User: This target has a loop where a leucine and a proline sit side by side, with acidic residues close by on both sides. The proline is the site's most distinctive feature: rigid, greasy, and with no side-chain charge to grip. The protein is a DUF3127 domain-containing protein from Bacteroidota, and the binder is an antibody Fv.

Target sequence: MNYKIKGIITAIGNIKTTKLGTAVQQLHFEQETGRMFYPSALGTKIDLLSDMLPGDVAELEFHISGSKGTYNNVIIDNLVRV

Starting heavy-chain and light-chain sequences: VH: QVQLQESGPGLVKPSETLSLTCTVSGGSISTENYYNGWIRQPPGKGLEWIGSIYYEGSANYNPSLKSRVTISVDTSKNQFSLKMNSMTAADTAVYYCARIYLQEDEKTGKRQLYAIIYWGQGTLVTVSS VL: QSALTQPPSVSGAPGQRVAISCTGSSAYIGAGTYVHWYQQLPRTAPKLLIYGNDKRRSGVPDRFSGSQSGTSASLVITGLQPEDEADYFCQSYGSSSNYVVFGTGTKVTVL

This is the structural model for those sequences.
């Protein structure tokens, strides 16, 4: 199940590596409602963030995946500057 | 939303020192993805980079101005400042503070881009007796 | 240091195409460099228009485009509108010098 929202990129995190060796990069995203949102790009999806700047308006596509029995991860599927 | 505001005197006498401060609101000055800089524009003329400082204190200056310019940062106040000695009429200009964005290259990790994404509104500094 | 040269002015009628060149040494425009473009409306601060040679900032109309080839960069405005009348500056960064350099500036006049 993929979700789509529109918002403003407020920060772009540094590229980090998980314990399993996967690249991860977090996006700081302000929704149209003003609520903050912190989705992550995994693996090759970090390429989606390379063309973005703080202050860009974008449409974010994402899905939610659970881990460790208690965490919900918000995973970037697509990101398009509008 | 990040905003930059210059403050300081609008009038400076010849030979005296200009002192300007830029206050950053809506975001932290202590981030590794920005240089904090000063740019000036004489009335009706082009843009001239004065210098830039990283939040930890490393600075670079326009070589034509380096002998009389100091840029400093005060992270506790979320501010950075410009001092320029020995002002002359040729230094009359609008002074902008600015934040220069450093993008990390996804493949190499090297910082690149160096685009100015935040500008202050500018403050006119006139050098006159 | 100003190492980037632009024409002092260009003009066009509404709907026409204008182009602004930005030329410099390979230290500032060339392989591995990024050229940015700023629009400055009268009595306002510059604002980022094009970054990374060819990418539009959010909210910038698609009639603005940028490119870089050799030691030259170009800003093109198609479908020129009256509100495009402004000063335009290119900007680059010298990785060995650590200097930020601006172009000499171009006034765009809409006839």
């Amino acid at each position: 199940m993929n979700y789509k929202i529109k918002g403003i990129i407020t920060a772009i995190g540094n590229i980090k590596t998980t314990k399993l060796g996967t690249a991860v990069q977090q996006l700081h995203f302000e929704q149209e409602t003003g609520r903050m949102f912190y989705p992550s790009a995994l693996g090759t999806k970090i390429d989606l963030l390379s063309d973005m700047l703080p202050g860009d308006v974008a449409e974010l596509e994402f899905h939610i995946s659970g881990s460790k029995g208690t965490y919900n991860n918000v995973i970037i599927d697509n990101l398009v500057r509008v | 939303q990040v905003q930059l505001q210059e403050s300081g005197p609008g009038l400076v006498k010849p030979s005296e020192t200009l002192s300007l401060t830029c206050t950053v609101s809506g975001g932290s000055i202590s981030t590794e993805n920005y240089y904090n800089g000063w740019i000036r524009q004489p009335p009706g003329k082009g843009l001239e980079w004065i210098g830039s400082i990283y939040y930890e204190g490393s600075a670079n200056y326009n070589p034509s101005l380096k002998s009389r310019v100091t840029i400093s940062v005060d992270t506790s106040k979320n501010q950075f400042s410009l001092k320029m000695n020995s002002m002359t009429a040729a230094d009359t200009a609008v002074y902008y503070c600015a934040r220069i964005y450093l993008q990390e290259d996804e493949k190499t990790g090297k910082r690149q881009l160096y685009a100015i994404i935040y500008w202050g509104q500018g403050t006119l500094v006139t050098v006159s007796s | 240091q100003s190492a980037l040269t632009q024409p002092p002015s260009v003009s066009g009628a509404p709907g026409q195409r204008v182009a602004i060149s930005c030329t410099g040494s390979s230290a500032y425009i060339g392989a591995g460099t990024y050229v940015h473009w700023y629009q400055q409306l009268p009595r306002t601060a510059p604002k980022l228009l094009i970054y990374g040679n060819d990418k539009r900032r959010s909210g910038v109309p698609d009639r603005f485009s940028g490119s870089q080839s050799g030691t030259s960069a170009s800003l093109v405005i198609t479908g020129l509108q009256p509100e495009d009348e402004a000063d335009y500056f290119c900007q680059s960064y010298g990785s060995s010098s650590n200097y930020v350099v601006f172009g000499t500036g171009t006034k765009v006049t809409v006839l």

How does the starting design meet that loop?

Model: From both sides. Numbering runs sequentially along each chain. Heavy-chain Tyr101 and Ile117, both in CDR-H3, pack on target Pro54, and Tyr101 also covers Leu53. Light-chain Tyr51, Lys55, Arg56, Arg57 and Ser58 hold the stretch from Asp51 to Val57, plus Arg81. Heavy-chain Glu32 hydrogen-bonds to Asn14, Gln103 bonds to the backbone of Ser50, and Glu106 lies close to Asp47. All of this is computed, not measured: structures come from a prediction model, and each mutation's effect is inferred from how the model rates the interface.

User: Take heavy-chain Glu106→Pro + light-chain Lys55→Tyr + light-chain Arg57→Met. How does that mutant fare?

Model: The predicted effect is negative, so the best design so far is still the starting one. Before, light-chain Lys55 forms a salt bridge with target Asp51, and Arg57 forms one with Asp56 while bonding to the backbone of Pro54. The model places none of the three new side chains confidently. Losing two positive charges beside acidic residues probably hurts, though the mutations can't be separated.

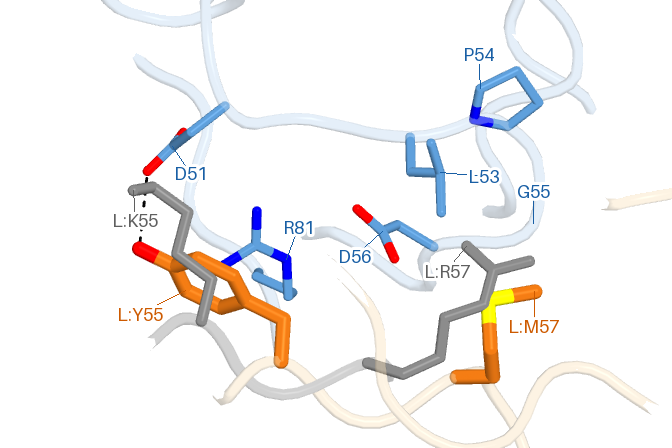
Light-chain Arg57→Met and Lys55→Tyr near target Asp51, Pro54 and Asp56, with old side chains gray, new ones orange and target residues blue. Throughout, dashed lines are the polar contacts of just the one model drawn; the description keeps to bonds found in a majority of the models.

User: What about heavy-chain Leu113→Ile, in CDR-H3?

Model: It is predicted to be neutral, and the best design so far is unchanged. Leu113 only grazes target Leu53; Ile113 makes similarly slight contact with Leu53 and Ser50. One greasy side chain replaces another of the same size, which plausibly explains why little changes.

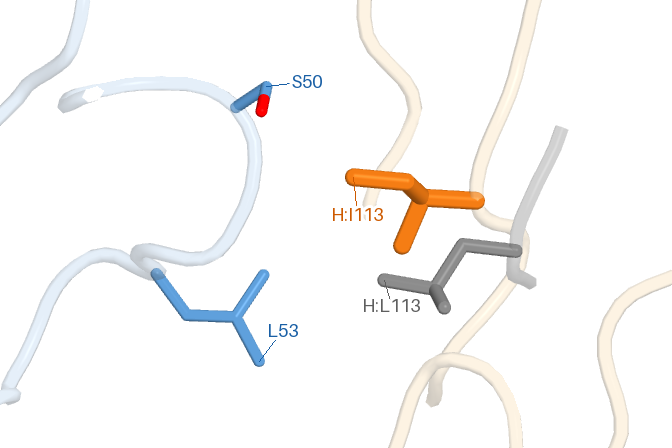
Heavy-chain Leu113→Ile near target Ser50 and Leu53.

User: Now heavy-chain Tyr101→Thr + heavy-chain Ile117→Tyr + light-chain Arg56→Lys?

Model: Predicted binding is weaker than for the best design so far, which stays in place. Tyr101 and Ile117 both pack on target Pro54 beforehand, and none of the replacements gets a confident position. Threonine is small and has no ring to cover Leu53 and Pro54, a likely part of the loss. Light-chain Arg56 bonds to Arg81 through its own backbone, so its side chain's role is less clear.

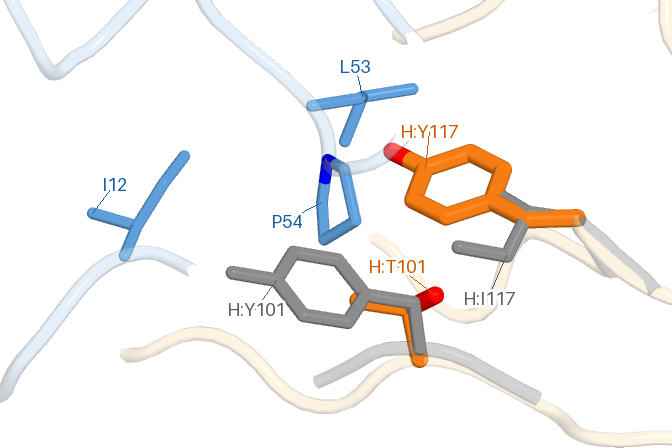
Heavy-chain Ile117→Tyr and Tyr101→Thr, laid onto the earlier design's pose, near target Ile12, Leu53 and Pro54.

User: Heavy-chain Tyr118→Leu changes just one residue, near the end of CDR-H3. Does the target notice?

Model: Yes, computed binding goes down, and the mutation is not kept. Tyr118 has only a light touch on target Pro54, and Leu118 has no dependable placement at all. Leucine is greasy but lacks the aromatic ring and hydroxyl, which may matter here. So slight a contact doesn't fully explain the result.

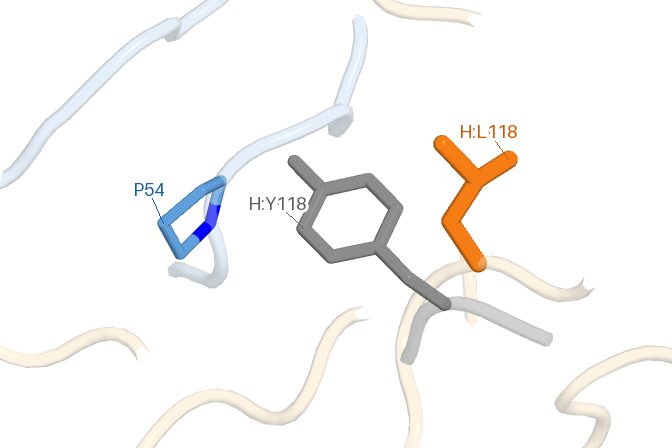
Heavy-chain Tyr118→Leu near target Pro54.

User: And heavy-chain Glu32→Asp + Tyr101→Phe + Glu104→Pro?

Model: That mutant is predicted to be tolerated, no better or worse than the best design so far, which remains the reference. Asp32 keeps the hydrogen bond to target Asn14. Phe101 still packs on Leu53 and Pro54 and adds Ile12, while Pro104 packs on Ile15. Phenylalanine keeps the ring and drops only the hydroxyl, so the ring appears to be what counts at 101, though the three changes are judged together.

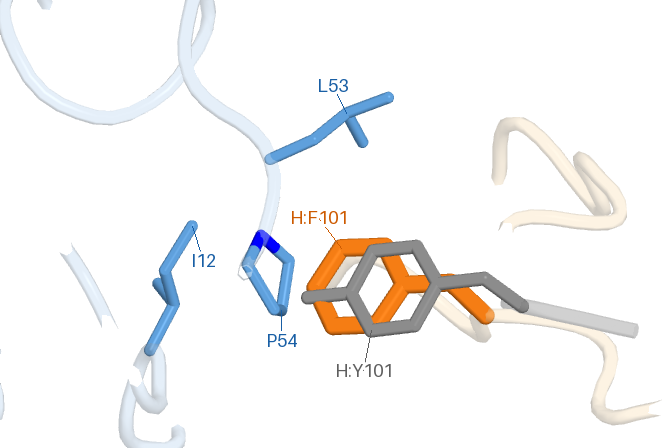
Heavy-chain Tyr101→Phe near target Ile12, Leu53 and Pro54.

User: Back to position 118: heavy-chain Tyr118→Met?

Model: The mutation is predicted to be deleterious, and Tyr118 stays. Its light contact with target Pro54 gives way to a methionine the model can't place with confidence. Methionine, like leucine, is greasy without being aromatic, which again hints that the tyrosine's ring or hydroxyl matters.

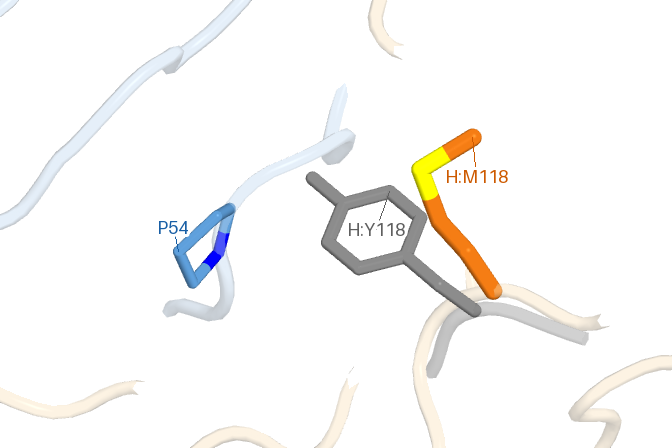
Heavy-chain Tyr118→Met near target Pro54.

User: What if a charge goes in beside the proline, with heavy-chain Ile117→Asp?

Model: Computed binding drops, and the best design so far keeps Ile117. That isoleucine packs on target Pro54, whereas Asp117 has no reliable pose. A charged side chain is a poor partner for a greasy surface, the likely reason for the loss.

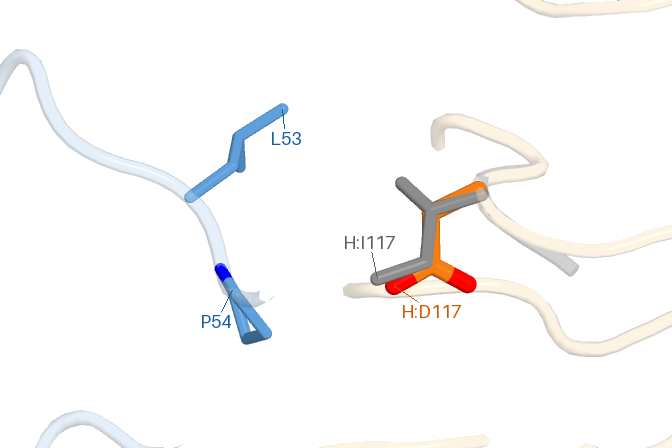
Heavy-chain Ile117→Asp, laid onto the earlier design's pose, near target Leu53 and Pro54.

User: Heavy-chain Glu106→Asp keeps the charge and shortens the side chain. Any effect?

Model: Essentially none is predicted, and Glu106 remains. Asp106 gains some packing on target Ile46 but, like glutamate, sits close to Asp47 with the same negative charge. That shared repulsion would fit the lack of change.

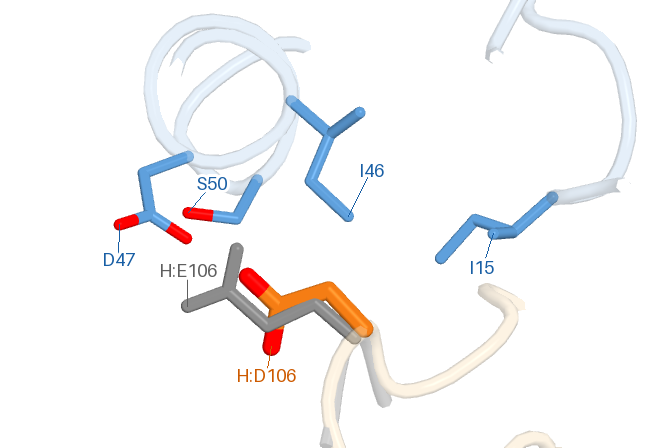
Heavy-chain Glu106→Asp near target Ile15, Ile46, Asp47 and Ser50.

User: Next, heavy-chain Tyr118→Gly + light-chain Lys55→Asn + light-chain Arg57→Tyr?

Model: This mutant is predicted to be damaging and is dropped. All three new residues lack a trustworthy position. On the light chain, the salt bridges from Lys55 to target Asp51 and from Arg57 to Asp56 have no replacement, since neither asparagine nor tyrosine carries a positive charge. Glycine at 118 also removes a whole side chain, so the blame can't be divided.

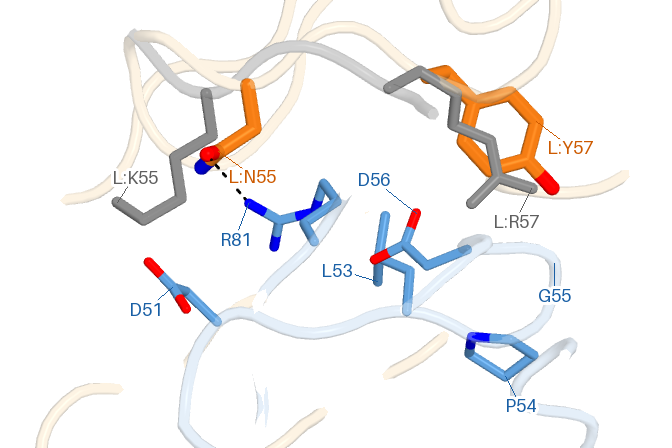
Light-chain Arg57→Tyr and Lys55→Asn near target Asp51, Pro54 and Asp56.

User: And heavy-chain Glu32→Phe + heavy-chain Tyr118→Asn + light-chain Ser58→Val?

Model: Predicted binding is weaker again, so all three original residues stay. Glu32 had bonded to target Asn14, and light-chain Ser58 had bonded to Asp56 and to the backbone of Val57; the new side chains have no confident contacts. Phenylalanine and valine can't form side-chain hydrogen bonds, a plausible cost, but the mutations arrive together.

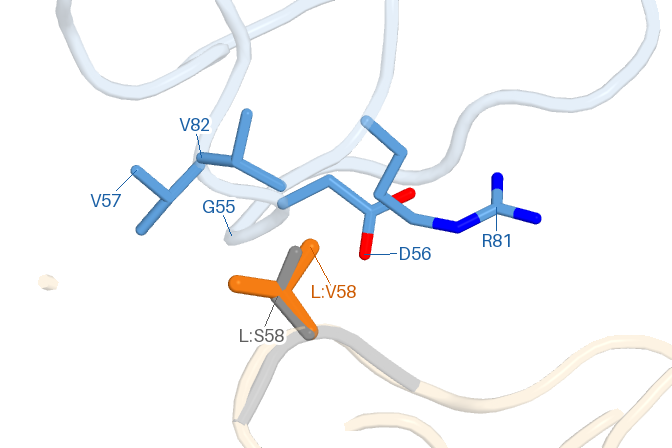
Light-chain Ser58→Val, laid onto the earlier design's pose, near target Asp56, Val57 and Arg81.

User: How about heavy-chain Glu106→Leu + light-chain Tyr51→Val + light-chain Arg56→Gln?

Model: The predicted effect is negative, and the best design so far is untouched. Light-chain Tyr51, a framework residue, packs on target Leu53 and bonds to Arg81 and the backbone of Asp51. Valine has neither ring nor hydroxyl to do this, which may account for part of the loss. Leu106 relieves the like charges near Asp47 but offers that acid nothing in return, and no new residue is confidently placed.

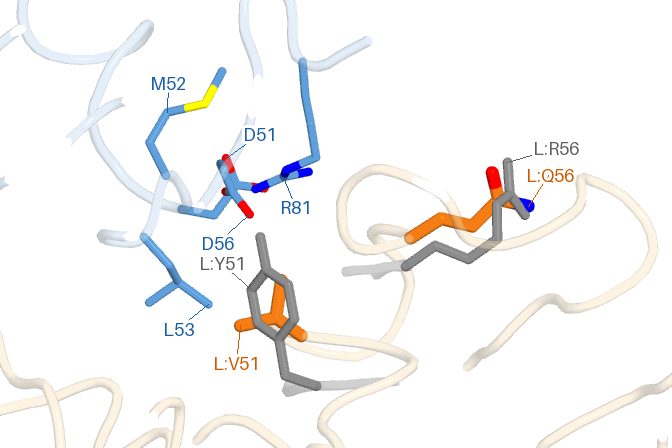
Light-chain Tyr51→Val and Arg56→Gln near target Asp51, Leu53, Asp56 and Arg81.

User: Heavy-chain Glu104→Asp is a gentler change in CDR-H3. What does it do?

Model: Computed binding holds level, and Glu104 stays. Both the old and the new residue only brush target Asn14. The charge is the same and the contact slight, so a flat result is unsurprising.

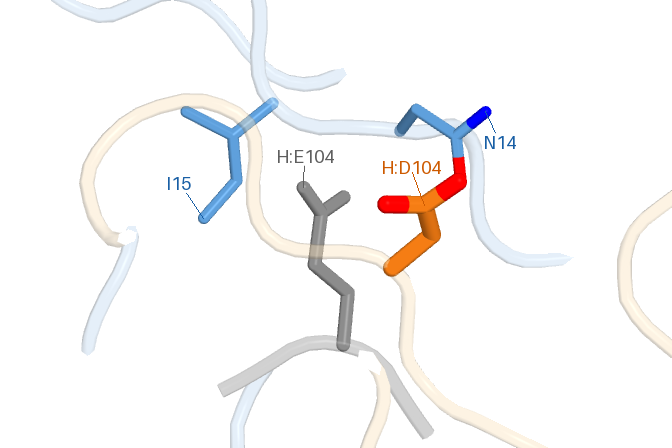
Heavy-chain Glu104→Asp near target Asn14 and Ile15.

User: Would a bigger aromatic help in CDR-H1, with heavy-chain Tyr34→Trp?

Model: It is predicted to be damaging, and Tyr34 is retained. Tyr34 makes only marginal contact with target Pro54, and Trp34 has no settled position. Tryptophan's extra bulk may not fit, but the contacts don't settle the matter.

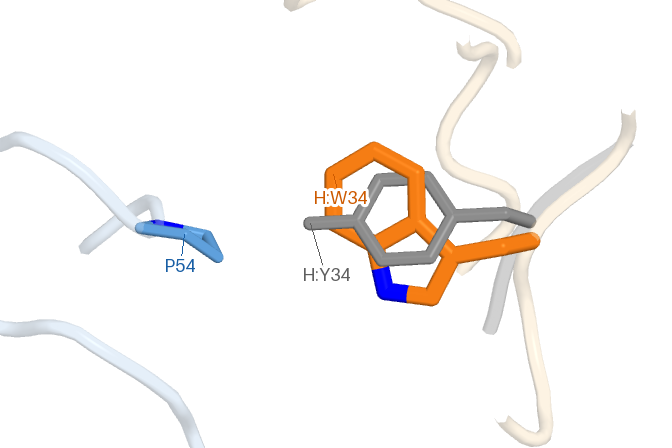
Heavy-chain Tyr34→Trp, laid onto the earlier design's pose, near target Pro54.

User: Heavy-chain Tyr101→Asn tests that position alone. What happens?

Model: Predicted binding falls, and Tyr101 stays. Its packing on target Leu53 and Pro54 is no longer seen, and Asn101 isn't placed confidently. Asparagine is polar and has no ring, so it probably can't cover this greasy pair.

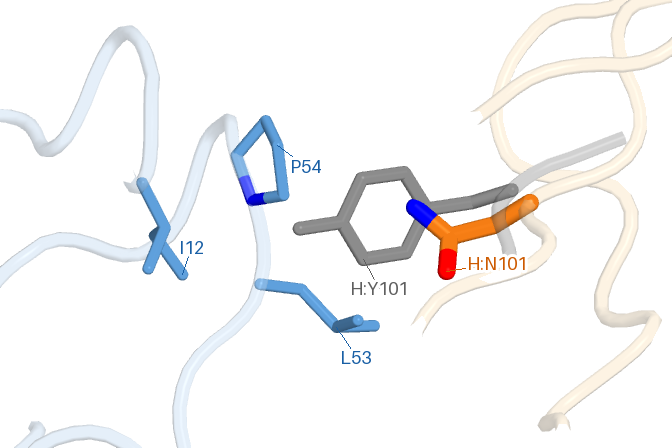
Heavy-chain Tyr101→Asn, laid onto the earlier design's pose, near target Ile12, Leu53 and Pro54.

User: Now a charge reversal in CDR-H3: heavy-chain Glu106→Arg?

Model: The mutation is predicted to be highly advantageous, a large gain. This mutant becomes the best design so far, and Arg106 carries forward. Where Glu106 sat near target Asp47 with the same charge, Arg106 forms a salt bridge with it and packs on Ile46. Turning repulsion into attraction is the likely reason. Elsewhere on the heavy chain, Glu104 now packs on Ile15, Arg111 bonds to Asn14 and Tyr114 packs on Leu53.

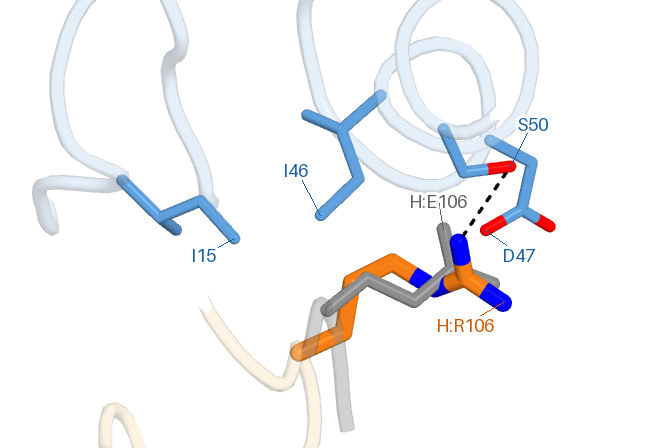
Heavy-chain Glu106→Arg near target Ile15, Ile46, Asp47 and Ser50.

User: Starting from that design, what about heavy-chain Glu32→Lys + Tyr101→Asn + Arg106→Tyr?

Model: Computed binding goes down sharply, so Arg106 and the other two stay. The mutant gives up the salt bridge to target Asp47, the packing on Leu53 and Pro54, and the Glu32 bond to Asn14, with no confident contacts in exchange. Tyrosine's lack of positive charge probably contributes, but the shares can't be separated.

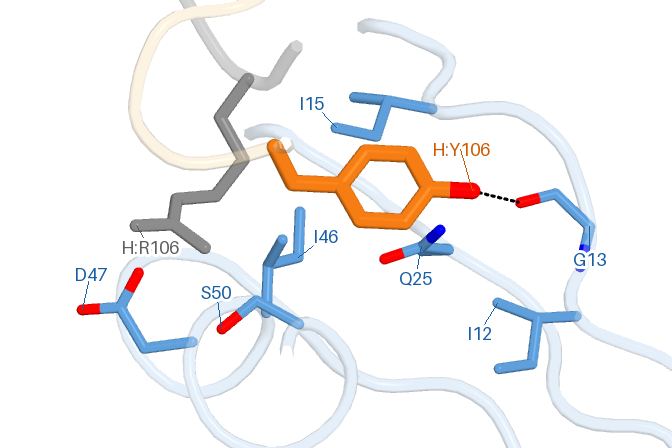
Heavy-chain Arg106→Tyr near target Ile15, Ile46, Asp47 and Ser50.

User: Heavy-chain Asn60→Tyr, in CDR-H2?

Model: Predicted binding is weaker, and Asn60 is kept. Neither residue has a steady contact with the target. The losses lie elsewhere on the heavy chain: Glu104 no longer holds target Ile15, and Arg111 no longer bonds to Asn14. The contacts don't show why a change at 60 would cause this.

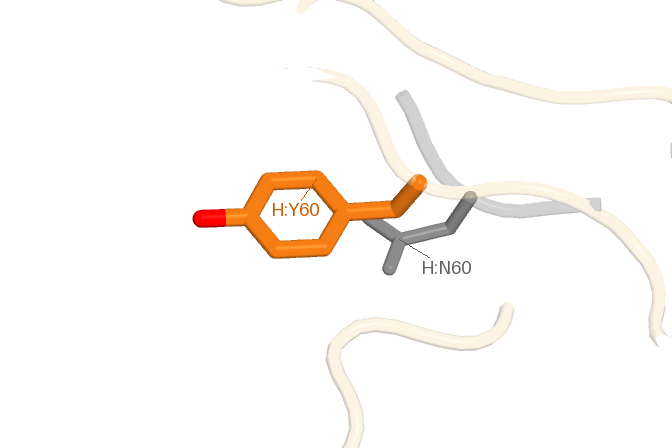
Heavy-chain Asn60→Tyr, with no target residue close enough to be drawn.

User: And heavy-chain Gln103→Arg + Arg111→Lys + Ile117→Val?

Model: The mutant is predicted to be beneficial, a plain gain over the best design so far, and all three mutations are adopted. Arg103 keeps the bond to the backbone of target Ser50, and Lys111 keeps the one to Asn14. Val117 packs on Leu53, where Ile117 had packed on Pro54. The replacements preserve much of the original chemistry, but the contacts don't show which one brings the gain.

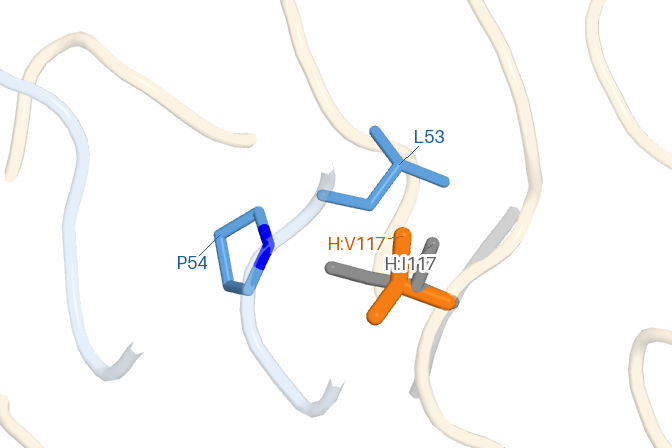
Heavy-chain Ile117→Val near target Leu53 and Pro54.

User: Where does that leave the design?

Model: This mutant is the overall best. It differs from the start by heavy-chain Gln103→Arg, Glu106→Arg, Arg111→Lys and Ile117→Val; the light chain is unchanged. Its interface is predicted with confidence, and its computed binding is far better than the starting design's. Whether it really binds is unknown.

Final heavy-chain and light-chain sequences: VH: QVQLQESGPGLVKPSETLSLTCTVSGGSISTENYYNGWIRQPPGKGLEWIGSIYYEGSANYNPSLKSRVTISVDTSKNQFSLKMNSMTAADTAVYYCARIYLREDRKTGKKQLYAIVYWGQGTLVTVSS VL: QSALTQPPSVSGAPGQRVAISCTGSSAYIGAGTYVHWYQQLPRTAPKLLIYGNDKRRSGVPDRFSGSQSGTSASLVITGLQPEDEADYFCQSYGSSSNYVVFGTGTKVTVL

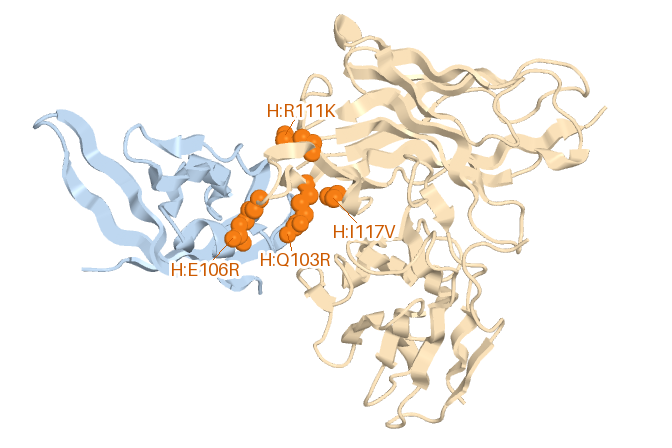
The whole final complex, with the target pale blue, the binder pale orange and the side chains that differ from the start shown as orange spheres.

User: So what does this target want from a binder?

Model: The predictions favor matching its acids with positive charge and its greasy loop with rings and compact greasy side chains. The clearest case is heavy-chain 106, facing target Asp47: arginine is strongly favored, while glutamate and aspartate do about equally less well. Proline, leucine and tyrosine there appear only in losing combinations.

At heavy-chain 101, over Leu53 and Pro54, an aromatic ring is favored. Asparagine alone loses, while phenylalanine is tolerated in a combination. Position 117 favors a small greasy residue, isoleucine or valine, and aspartate should be avoided. Tyrosine is best kept at 118, where leucine and methionine each lose, and at 34, where tryptophan does.

For the light chain, the advice is more tentative, because every change there came in a group. Keeping Lys55 near Asp51, Arg57 near Asp56, Tyr51 against Leu53 and Ser58 beside Asp56 fits all the results. Arg56 is also safest left alone, although its contact comes from its backbone.

Around Asn14, a hydrogen-bonding side chain suits heavy-chain 32 and 111: glutamate or aspartate at the first, arginine or lysine at the second. Arginine at 103 can hold the Ser50 backbone, as glutamine does. Positions 104 and 113 look forgiving of the similar residues tried. Heavy-chain 60 is a caution: a residue without steady target contact can still matter to the prediction.